User: What chemical problem does this site on large ribosomal subunit protein bL12 from Desulfovibrio desulfuricans pose for a helical minibinder?

Target: MAVTKEEVVEFISNMTVLELSEFIKELEEKFGVSAAAPAAAMMVAAPAAGGAADAAEEKTEFDVILKEAGANKIGVIKVVRALTSLGLKEAKEKVDGCPSTLKEAVSKEEAEDAKKQLTEAGAVVEVK

Starting binder: SSYEERLWRLILEIMALTMKKIYRRVRRRGGRRSRRMLRIYKILIREFERAAEEGDPILAVVYFIQFLKDQVEYLQ

This is the structural model for those sequences.
Amino acid sequence: MAVTKEEVVEFISNMTVLELSEFIKELEEKFGVSAAAPAAAMMVAAPAAGGAADAAEEKTEFDVILKEAGANKIGVIKVVRALTSLGLKEAKEKVDGCPSTLKEAVSKEEAEDAKKQLTEAGAVVEVK
Amino acid sequence: SSYEERLWRLILEIMALTMKKIYRRVRRRGGRRSRRMLRIYKILIREFERAAEEGDPILAVVYFIQFLKDQVEYLQ
């Protein structure tokens, strides 16, 4: 039975995660290639592809955003330093620059723990 | 061989169309994850096309596979 180019494109583009993962394995085997080496070469050849690091950041689920510092800025600054390992100056800048992102692309558990600590210090925090 | 050249042209065309279709779909979805992925996808499509134009179809396939691996991560 004949298939068109468009039908093949549609088929591949609609694959589920499982189907696509299996397809990738078939392609690597058929063509004798490995993504690991090409990813490294890609990053070296395209420095503006700092987006590959951005793509790695897309692997996580949650961002922690400090919406407001509240009345206890000093307390919030101490918590921000503990959570982010920033120096005092940098942590103060984050708190003064609300709304600011404190953690990016972290697990649900890490994000909720950060939110709890910051809220206990008097801050308004969003996890998204 | 003429047959082998035609087969490679077809394979690479299907891969390019697939990447572009997925790119448009992700763009329509929007959001922060989409924007980060689109920057990577644009680079991968560009490098795929450059490899194909330079007569290195295996390298083009490598970029296509990387694109698909990033798409798997995006969908999870």
């Amino acid at each position: 039975m004949a298939v068109t180019k468009e039908e093949v494109v549609e088929f591949i583009s609609n694959m589920t995660v499982l189907e696509l993962s299996e397809f990738i394995k078939e392609l690597e085997e058929k063509f004798g290639v490995s993504a690991a080496a090409p990813a490294a070469a890609m990053m070296v050849a395209a420095p503006a592809a700092g987006g590959a690091a951005d793509a790695a950041e897309e692997k996580t689920e949650f961002d922690v955003i400090l919406k407001e510092a509240g009345a206890n800025k000093i307390g919030v600054i101490k918590v921000v330093r503990a959570l982010t390992s920033l120096g005092l100056k940098e942590a103060k800048e984050k708190v003064d620059g609300c709304p600011s992102t404190l953690k990016e692309a972290v697990s649900k558990e890490e994000a909720e723990d950060a939110k709890k600590q910051l809220t206990e210090a008097g801050a308004v925090v969003e996890v998204k | 061989s003429s047959y082998e050249e035609r087969l490679w042209r077809l394979i690479l065309e299907i891969m390019a169309l697939t990447m572009k279709k997925i790119y448009r779909r992700v763009r329509r979805r929007g959001g922060r994850r989409s924007r980060r992925m689109l920057r990577i996808y644009k680079i991968l499509i560009r490098e795929f096309e450059r490899a194909a134009e330079e007569g290195d179809p295996i390298l083009a396939v490598v970029y296509f596979i990387q694109f698909l691996k990033d798409q798997v991560e995006y969908l999870q």

Model: The target's helices present greasy side chains interspersed with charges, so a binder must cover nonpolar surface without burying charged groups unpaired. Structures and outcomes here are computed, with each substitution's effect inferred from how a prediction model rates the interface. Residues belong to the binder unless labelled as the target's, and each trial is compared with the parent, the best design so far.

User: What does p.Ile45Leu/p.Glu47Lys do?

Model: It scores level with the parent, which stays. Neither position, both in helix 2, steadily touches the target before or after, which may explain why even a charge reversal is tolerated.

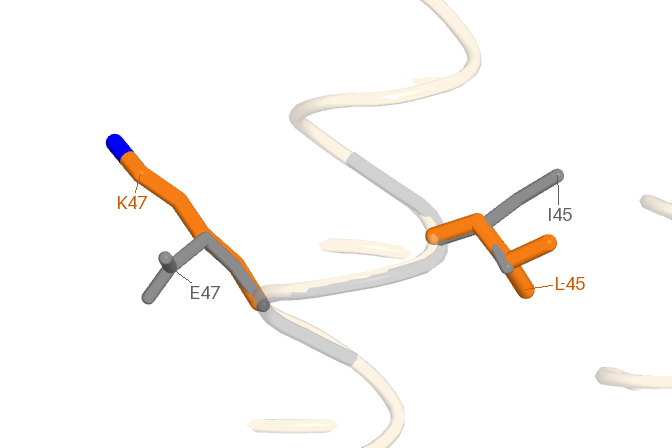
Substitutions p.Ile45Leu/p.Glu47Lys, with no target residue near enough to draw; close-ups show old side chains gray, new ones orange and target residues blue. Each close-up shows one of several predicted models, with close polar atoms joined by dashes; the description keeps to bonds found in a majority of the models.

User: And p.Ile22Ser/p.Arg32Ile/p.Arg33Ala/p.Tyr63Glu?

Model: This is computed to be strongly unfavorable, and no reliable pose emerges. Ile22 in helix 1 rests against target Ser13, while the others make little or no contact. Small, polar serine may give up that packing, though any of the substitutions could contribute.

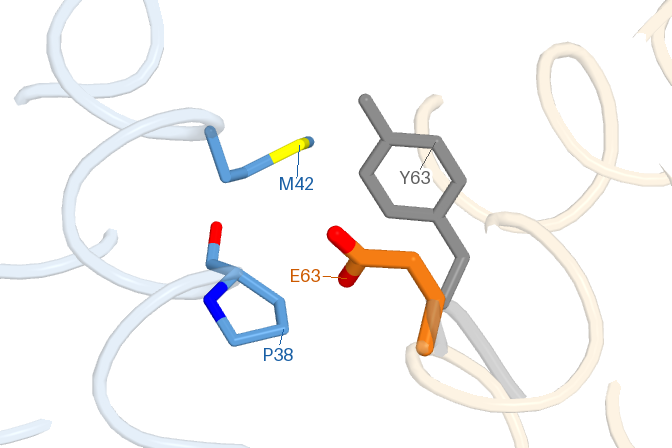
Substitution p.Tyr63Glu with target Pro38 and Met42.

User: What about p.Glu13Leu/p.Ile14Trp/p.Arg36Trp/p.Leu44Glu?

Model: It scores far below the parent, with the binding geometry uncertain. Leucine cannot reproduce the salt bridge from Glu13 to target Lys5, and tryptophan may be too bulky where Ile14 meets target Val8.

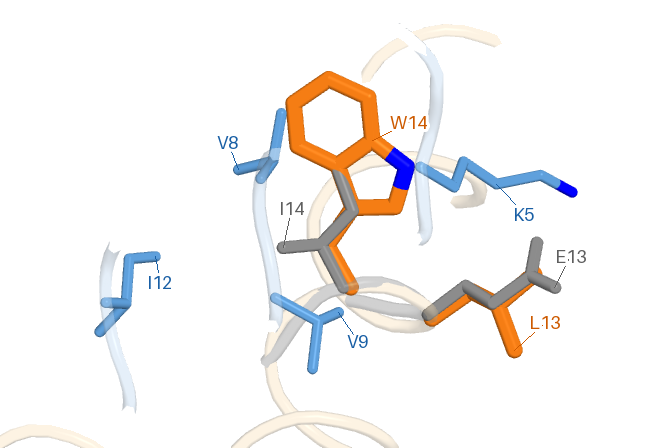
Substitutions p.Glu13Leu/p.Ile14Trp with target Lys5, Val8, Val9 and Ile12.

User: How does p.Glu13Ala/p.Lys21Arg/p.Arg36Ala/p.Tyr63Phe fare?

Model: The set is predicted to diminish binding. Ala13 loses target Lys5. Arg21 keeps lysine's packing on target Val9 and Ser13 but, despite its positive charge, drops the salt bridge to target Glu10. Losing these ion pairs from helix 1 is a plausible cause.

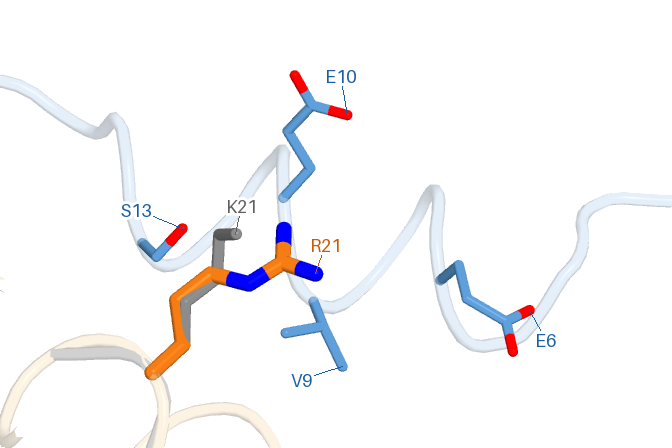
Substitution p.Lys21Arg with target Glu6, Val9, Glu10 and Ser13.

User: And p.Ile14Thr/p.Lys21Leu/p.Met37Lys/p.Ile40Tyr?

Model: The variant scores far below the parent and cannot be placed with confidence. Leucine offers target Glu10 no charge, and threonine offers target Val8 less nonpolar surface. Met37 and Ile40 have no stable contacts to lose, although their replacements may still matter.

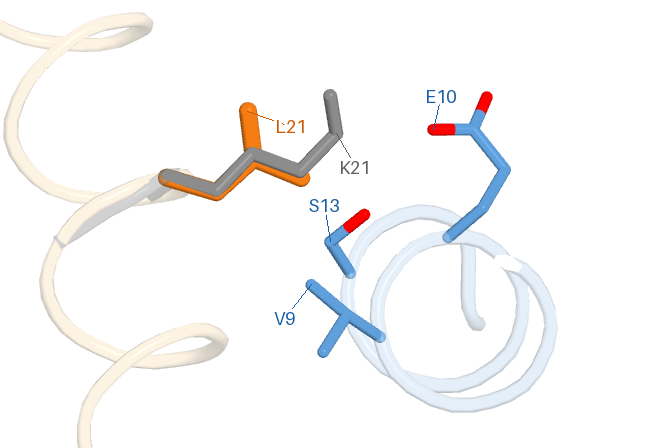
Substitution p.Lys21Leu with target Val9, Glu10 and Ser13.

User: What comes of p.Trp8Ala/p.Leu17Phe/p.Thr18Ile/p.Tyr63Val?

Model: Predicted binding is sharply diminished, with no dependable pose. In the parent, Trp8, Leu17 and Thr18 cover target Phe31, Val9 and Ile12, respectively. Shrinking the first while enlarging the others may spoil the fit of helix 1, even though all the replacements are hydrophobic.

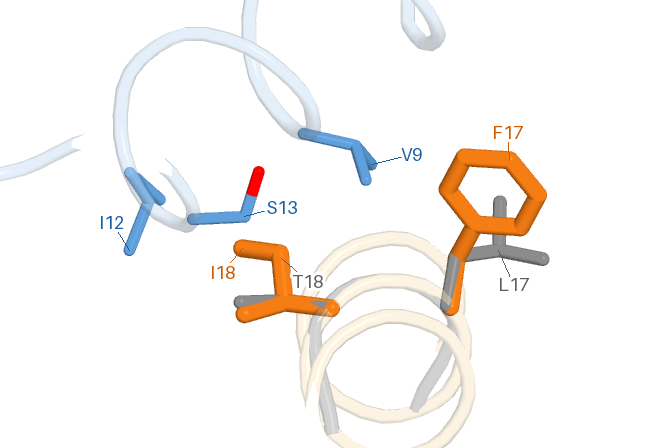
Substitutions p.Leu17Phe/p.Thr18Ile with target Val9, Ile12 and Ser13.

User: What about p.Thr18Ile/p.Arg25Gly/p.Ile58Leu/p.Val72Lys?

Model: These are computed to be very unfavorable, leaving the pose unresolved. Glycine removes the side chain with which Arg25 hydrogen-bonds to target Asn14 and the backbone of target Ser13. In helix 3, lysine brings a charge to where Val72 meets nonpolar target Leu20. Either could be costly.

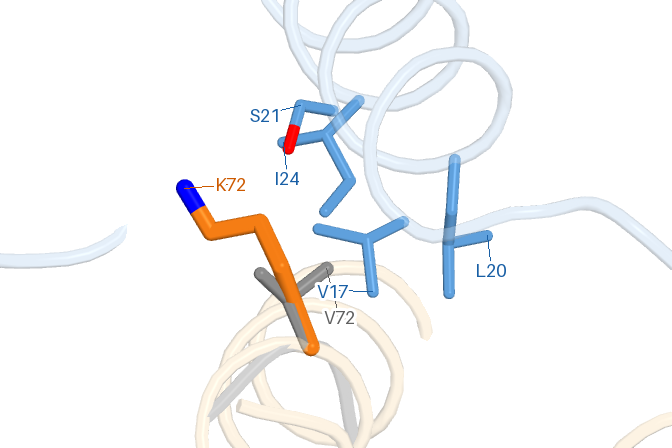
Substitution p.Val72Lys with target Val17, Leu20, Ser21 and Ile24.

User: And p.Arg32Glu/p.Glu73Asp?

Model: The prediction is essentially unchanged, and the parent is retained. Arg32 only grazes target Glu58, and neither new side chain holds a contact, suggesting that both positions are peripheral.

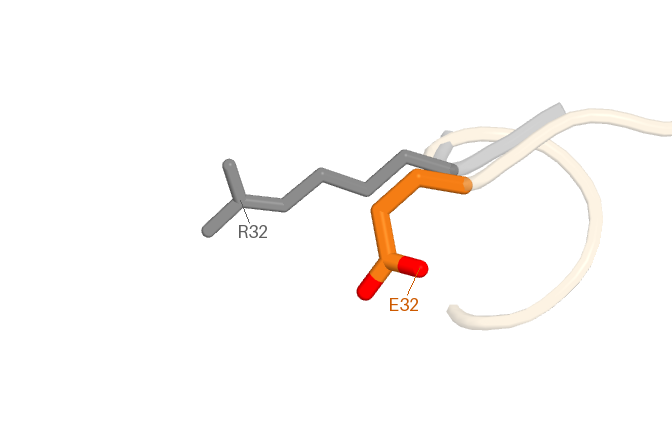
Substitution p.Arg32Glu, with no target residue close enough to draw.

User: How about p.Thr18Val/p.Lys21Gly/p.Arg32Leu/p.Phe64Leu?

Model: The combination scores far below the parent, without a trustworthy pose. Glycine forfeits the salt bridge of Lys21 and tends to destabilize helices. Leucine may also cover target Phe23 and Leu27 less fully than the ring of Phe64 in helix 3.

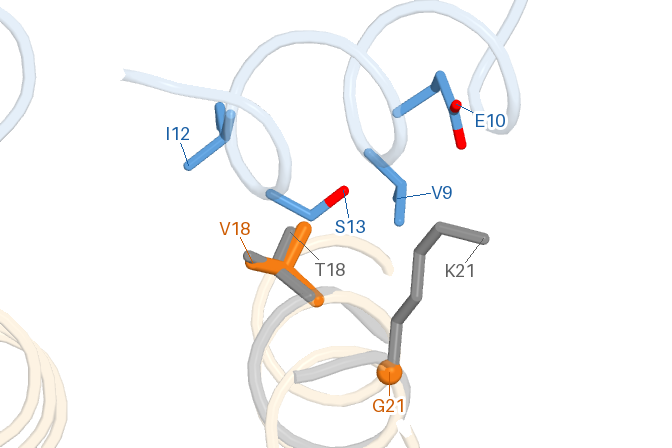
Substitutions p.Thr18Val/p.Lys21Gly with target Val9, Glu10, Ile12 and Ser13.

User: What does p.Leu17Ile/p.Thr18Ile/p.Leu44Trp/p.Val72Thr do?

Model: It is predicted to diminish binding greatly, and the placement is uncertain. Threonine resembles valine in shape but puts a hydroxyl near greasy target Leu20. Replacing Thr18 has repeatedly accompanied large declines, though never alone, so its role remains unproven.

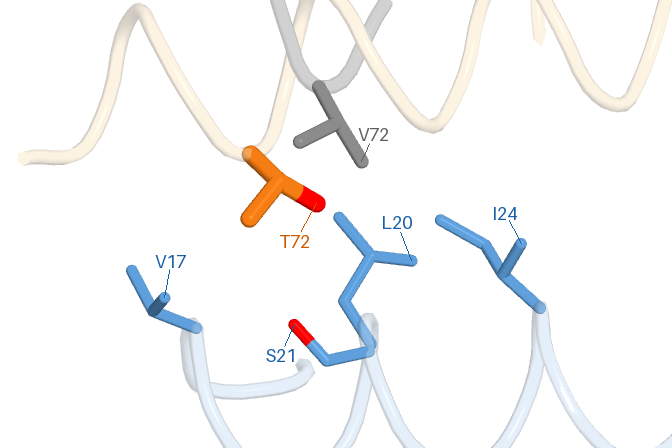
Substitution p.Val72Thr with target Val17, Leu20, Ser21 and Ile24.

User: And p.Arg32Lys/p.Val72Tyr?

Model: This pair scores far below the parent. Tyr72 reaches target Val17 and Ser21 as well as Leu20, and Lys32 meets target Ala105, but the binder shifts and Gln76 loses target Val17. Since position 32 tolerates glutamate, the bulky ring is the likelier cause, despite its added contacts.

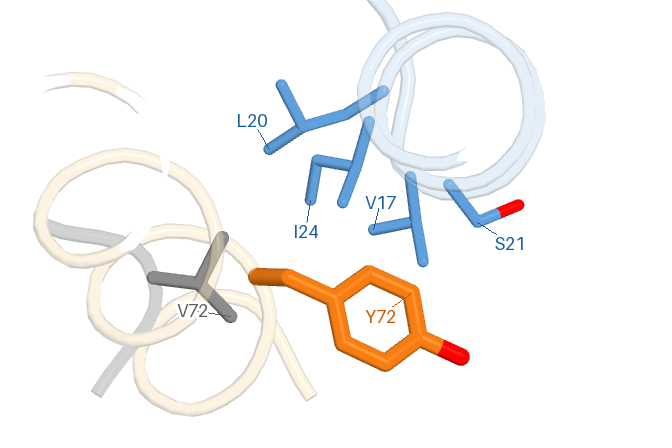
Substitution p.Val72Tyr with target Val17, Leu20, Ser21 and Ile24.

User: What about p.Val72Ile/p.Glu73Val?

Model: The pair is predicted to boost binding and becomes the parent. Ile72 keeps target Leu20 and adds target Ser21, while the adjusted pose brings Thr18 against target Ser13. A modestly larger aliphatic side chain may fit better here. Position 73 makes no steady contact either way, but its lost charge could contribute.

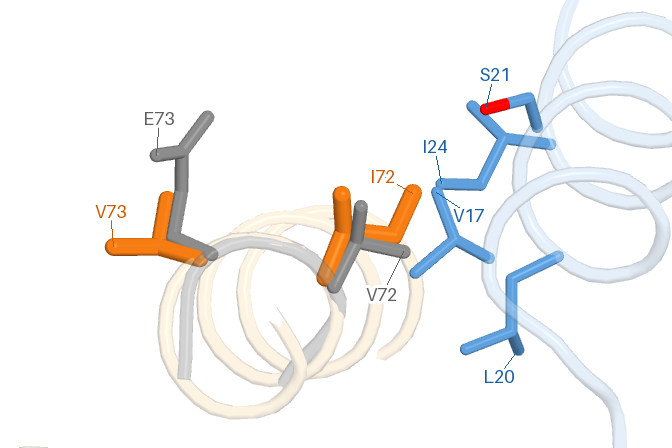
Substitutions p.Val72Ile/p.Glu73Val with target Val17, Leu20, Ser21 and Ile24.

User: How does p.Trp8Met/p.Lys69Arg compare?

Model: It scores about the same and is not carried forward. Methionine takes over tryptophan's contact with target Phe31, joined by Ile11. Arg69 in helix 3 preserves lysine's salt bridge to target Glu28 but loses its packing on target Ile24.

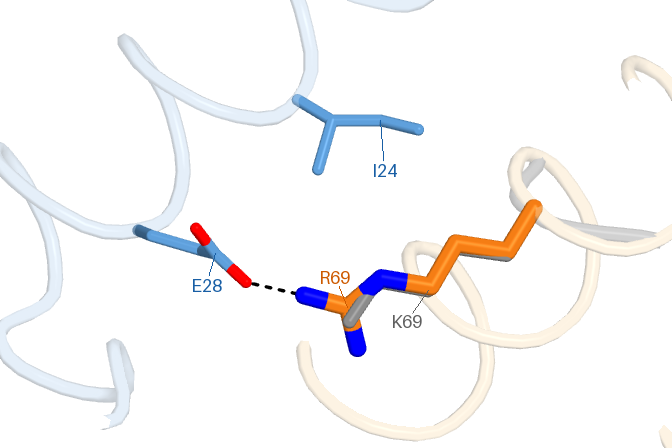
Substitution p.Lys69Arg with target Ile24 and Glu28.

User: And p.Leu10Phe/p.Leu17Ile?

Model: These are computed to be unfavorable. Position 10 still touches target Lys5, position 17 still touches target Val9, and Gln66 gains a hydrogen bond to the backbone of target Ala37. The contacts do not explain the decline.

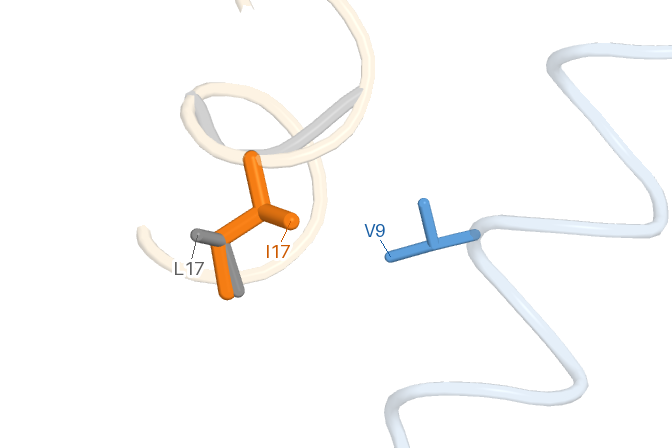
Substitution p.Leu17Ile with target Val9.

User: What about p.Trp8Met/p.Met15Phe/p.Lys69Arg/p.Asp70Ala?

Model: This scores above the parent and replaces it. Met8 holds target Phe31. Arg69 retains target Ile24 and Glu28 and extends along a target loop, packing on its Ala36 and Ala37 and hydrogen-bonding to its Ala35 backbone. Previously out of steady contact, position 15 now brushes target Phe23 and Leu27, and position 70 brushes target Pro38 and Ala41.

Because p.Trp8Met/p.Lys69Arg alone is neutral, the gain appears to need Phe15, Ala70 or both. Removing aspartate's charge may let the nonpolar loop settle closer.

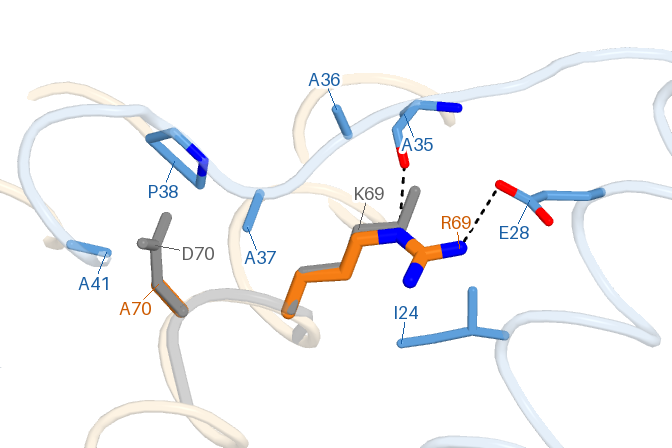
Substitutions p.Lys69Arg/p.Asp70Ala with target Ile24, Glu28, Ala35, Ala36, Ala37, Pro38 and Ala41.

User: And p.Leu17Lys/p.Lys21Glu/p.Arg25His/p.Ile65Leu?

Model: The computed effect is unfavorable, so the parent stays. Lys17 still meets target Val9, and Leu65 keeps isoleucine's contacts with target Ile24, Leu27, Glu28 and Ala35. However, Glu21 loses the salt bridge to target Glu10, which it would tend to repel, and His25 loses arginine's hydrogen bonds. These polar losses are the likeliest explanation.

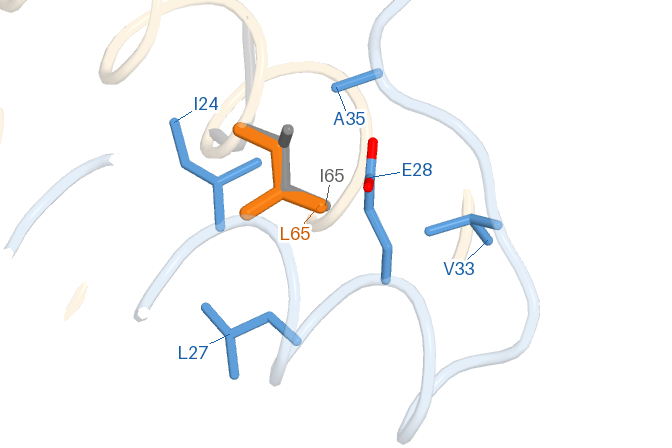
Substitution p.Ile65Leu with target Ile24, Leu27, Glu28, Val33 and Ala35.

User: Which design is best overall, and what does this target want?

Model: The best carries p.Trp8Met/p.Met15Phe/p.Lys69Arg/p.Asp70Ala/p.Val72Ile/p.Glu73Val and scores far above the start, with a confidently predicted interface.

Final binder: SSYEERLMRLILEIFALTMKKIYRRVRRRGGRRSRRMLRIYKILIREFERAAEEGDPILAVVYFIQFLRAQIVYLQ

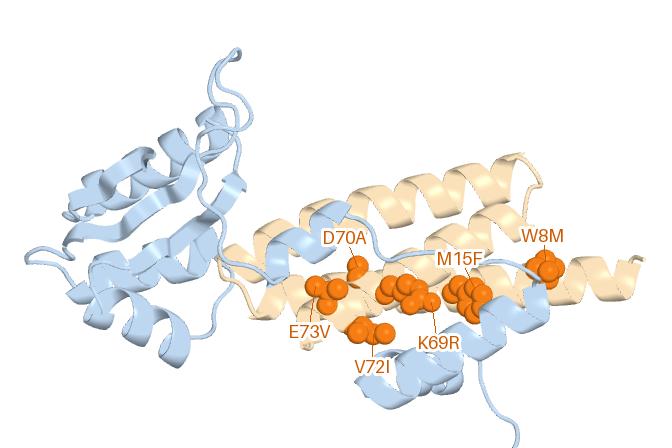
The final complex, with the target pale blue, the binder pale orange and side chains that differ from the start as orange spheres.

The predictions favor a nonpolar face edged with matched polar groups. In helix 1, Met8, Ile14, Leu17 and Thr18 cover target Phe31, Val8, Val9 and Ile12. Glu13 and Lys21 pair with target Lys5 and Glu10, while Arg25 supplies hydrogen bonds. Helix 2 adds packing on target Val44 and a salt bridge from Arg39 to target Glu61.

In helix 3, Phe64, Ile65 and Leu68 cover the patch around target Phe23, Ile24 and Leu27. Position 69 suits a long cation facing target Glu28, and position 72 a medium aliphatic side chain against target Leu20. Phe15 and uncharged residues at 70 and 73 accompany the gains.

Since the substitutions come in groups, individual blame is tentative. Still, the predictions favor keeping the ion pairs and hydrogen bonds of helix 1, leaving Leu17 and Thr18 alone, and avoiding charged, polar or aromatic side chains at position 72.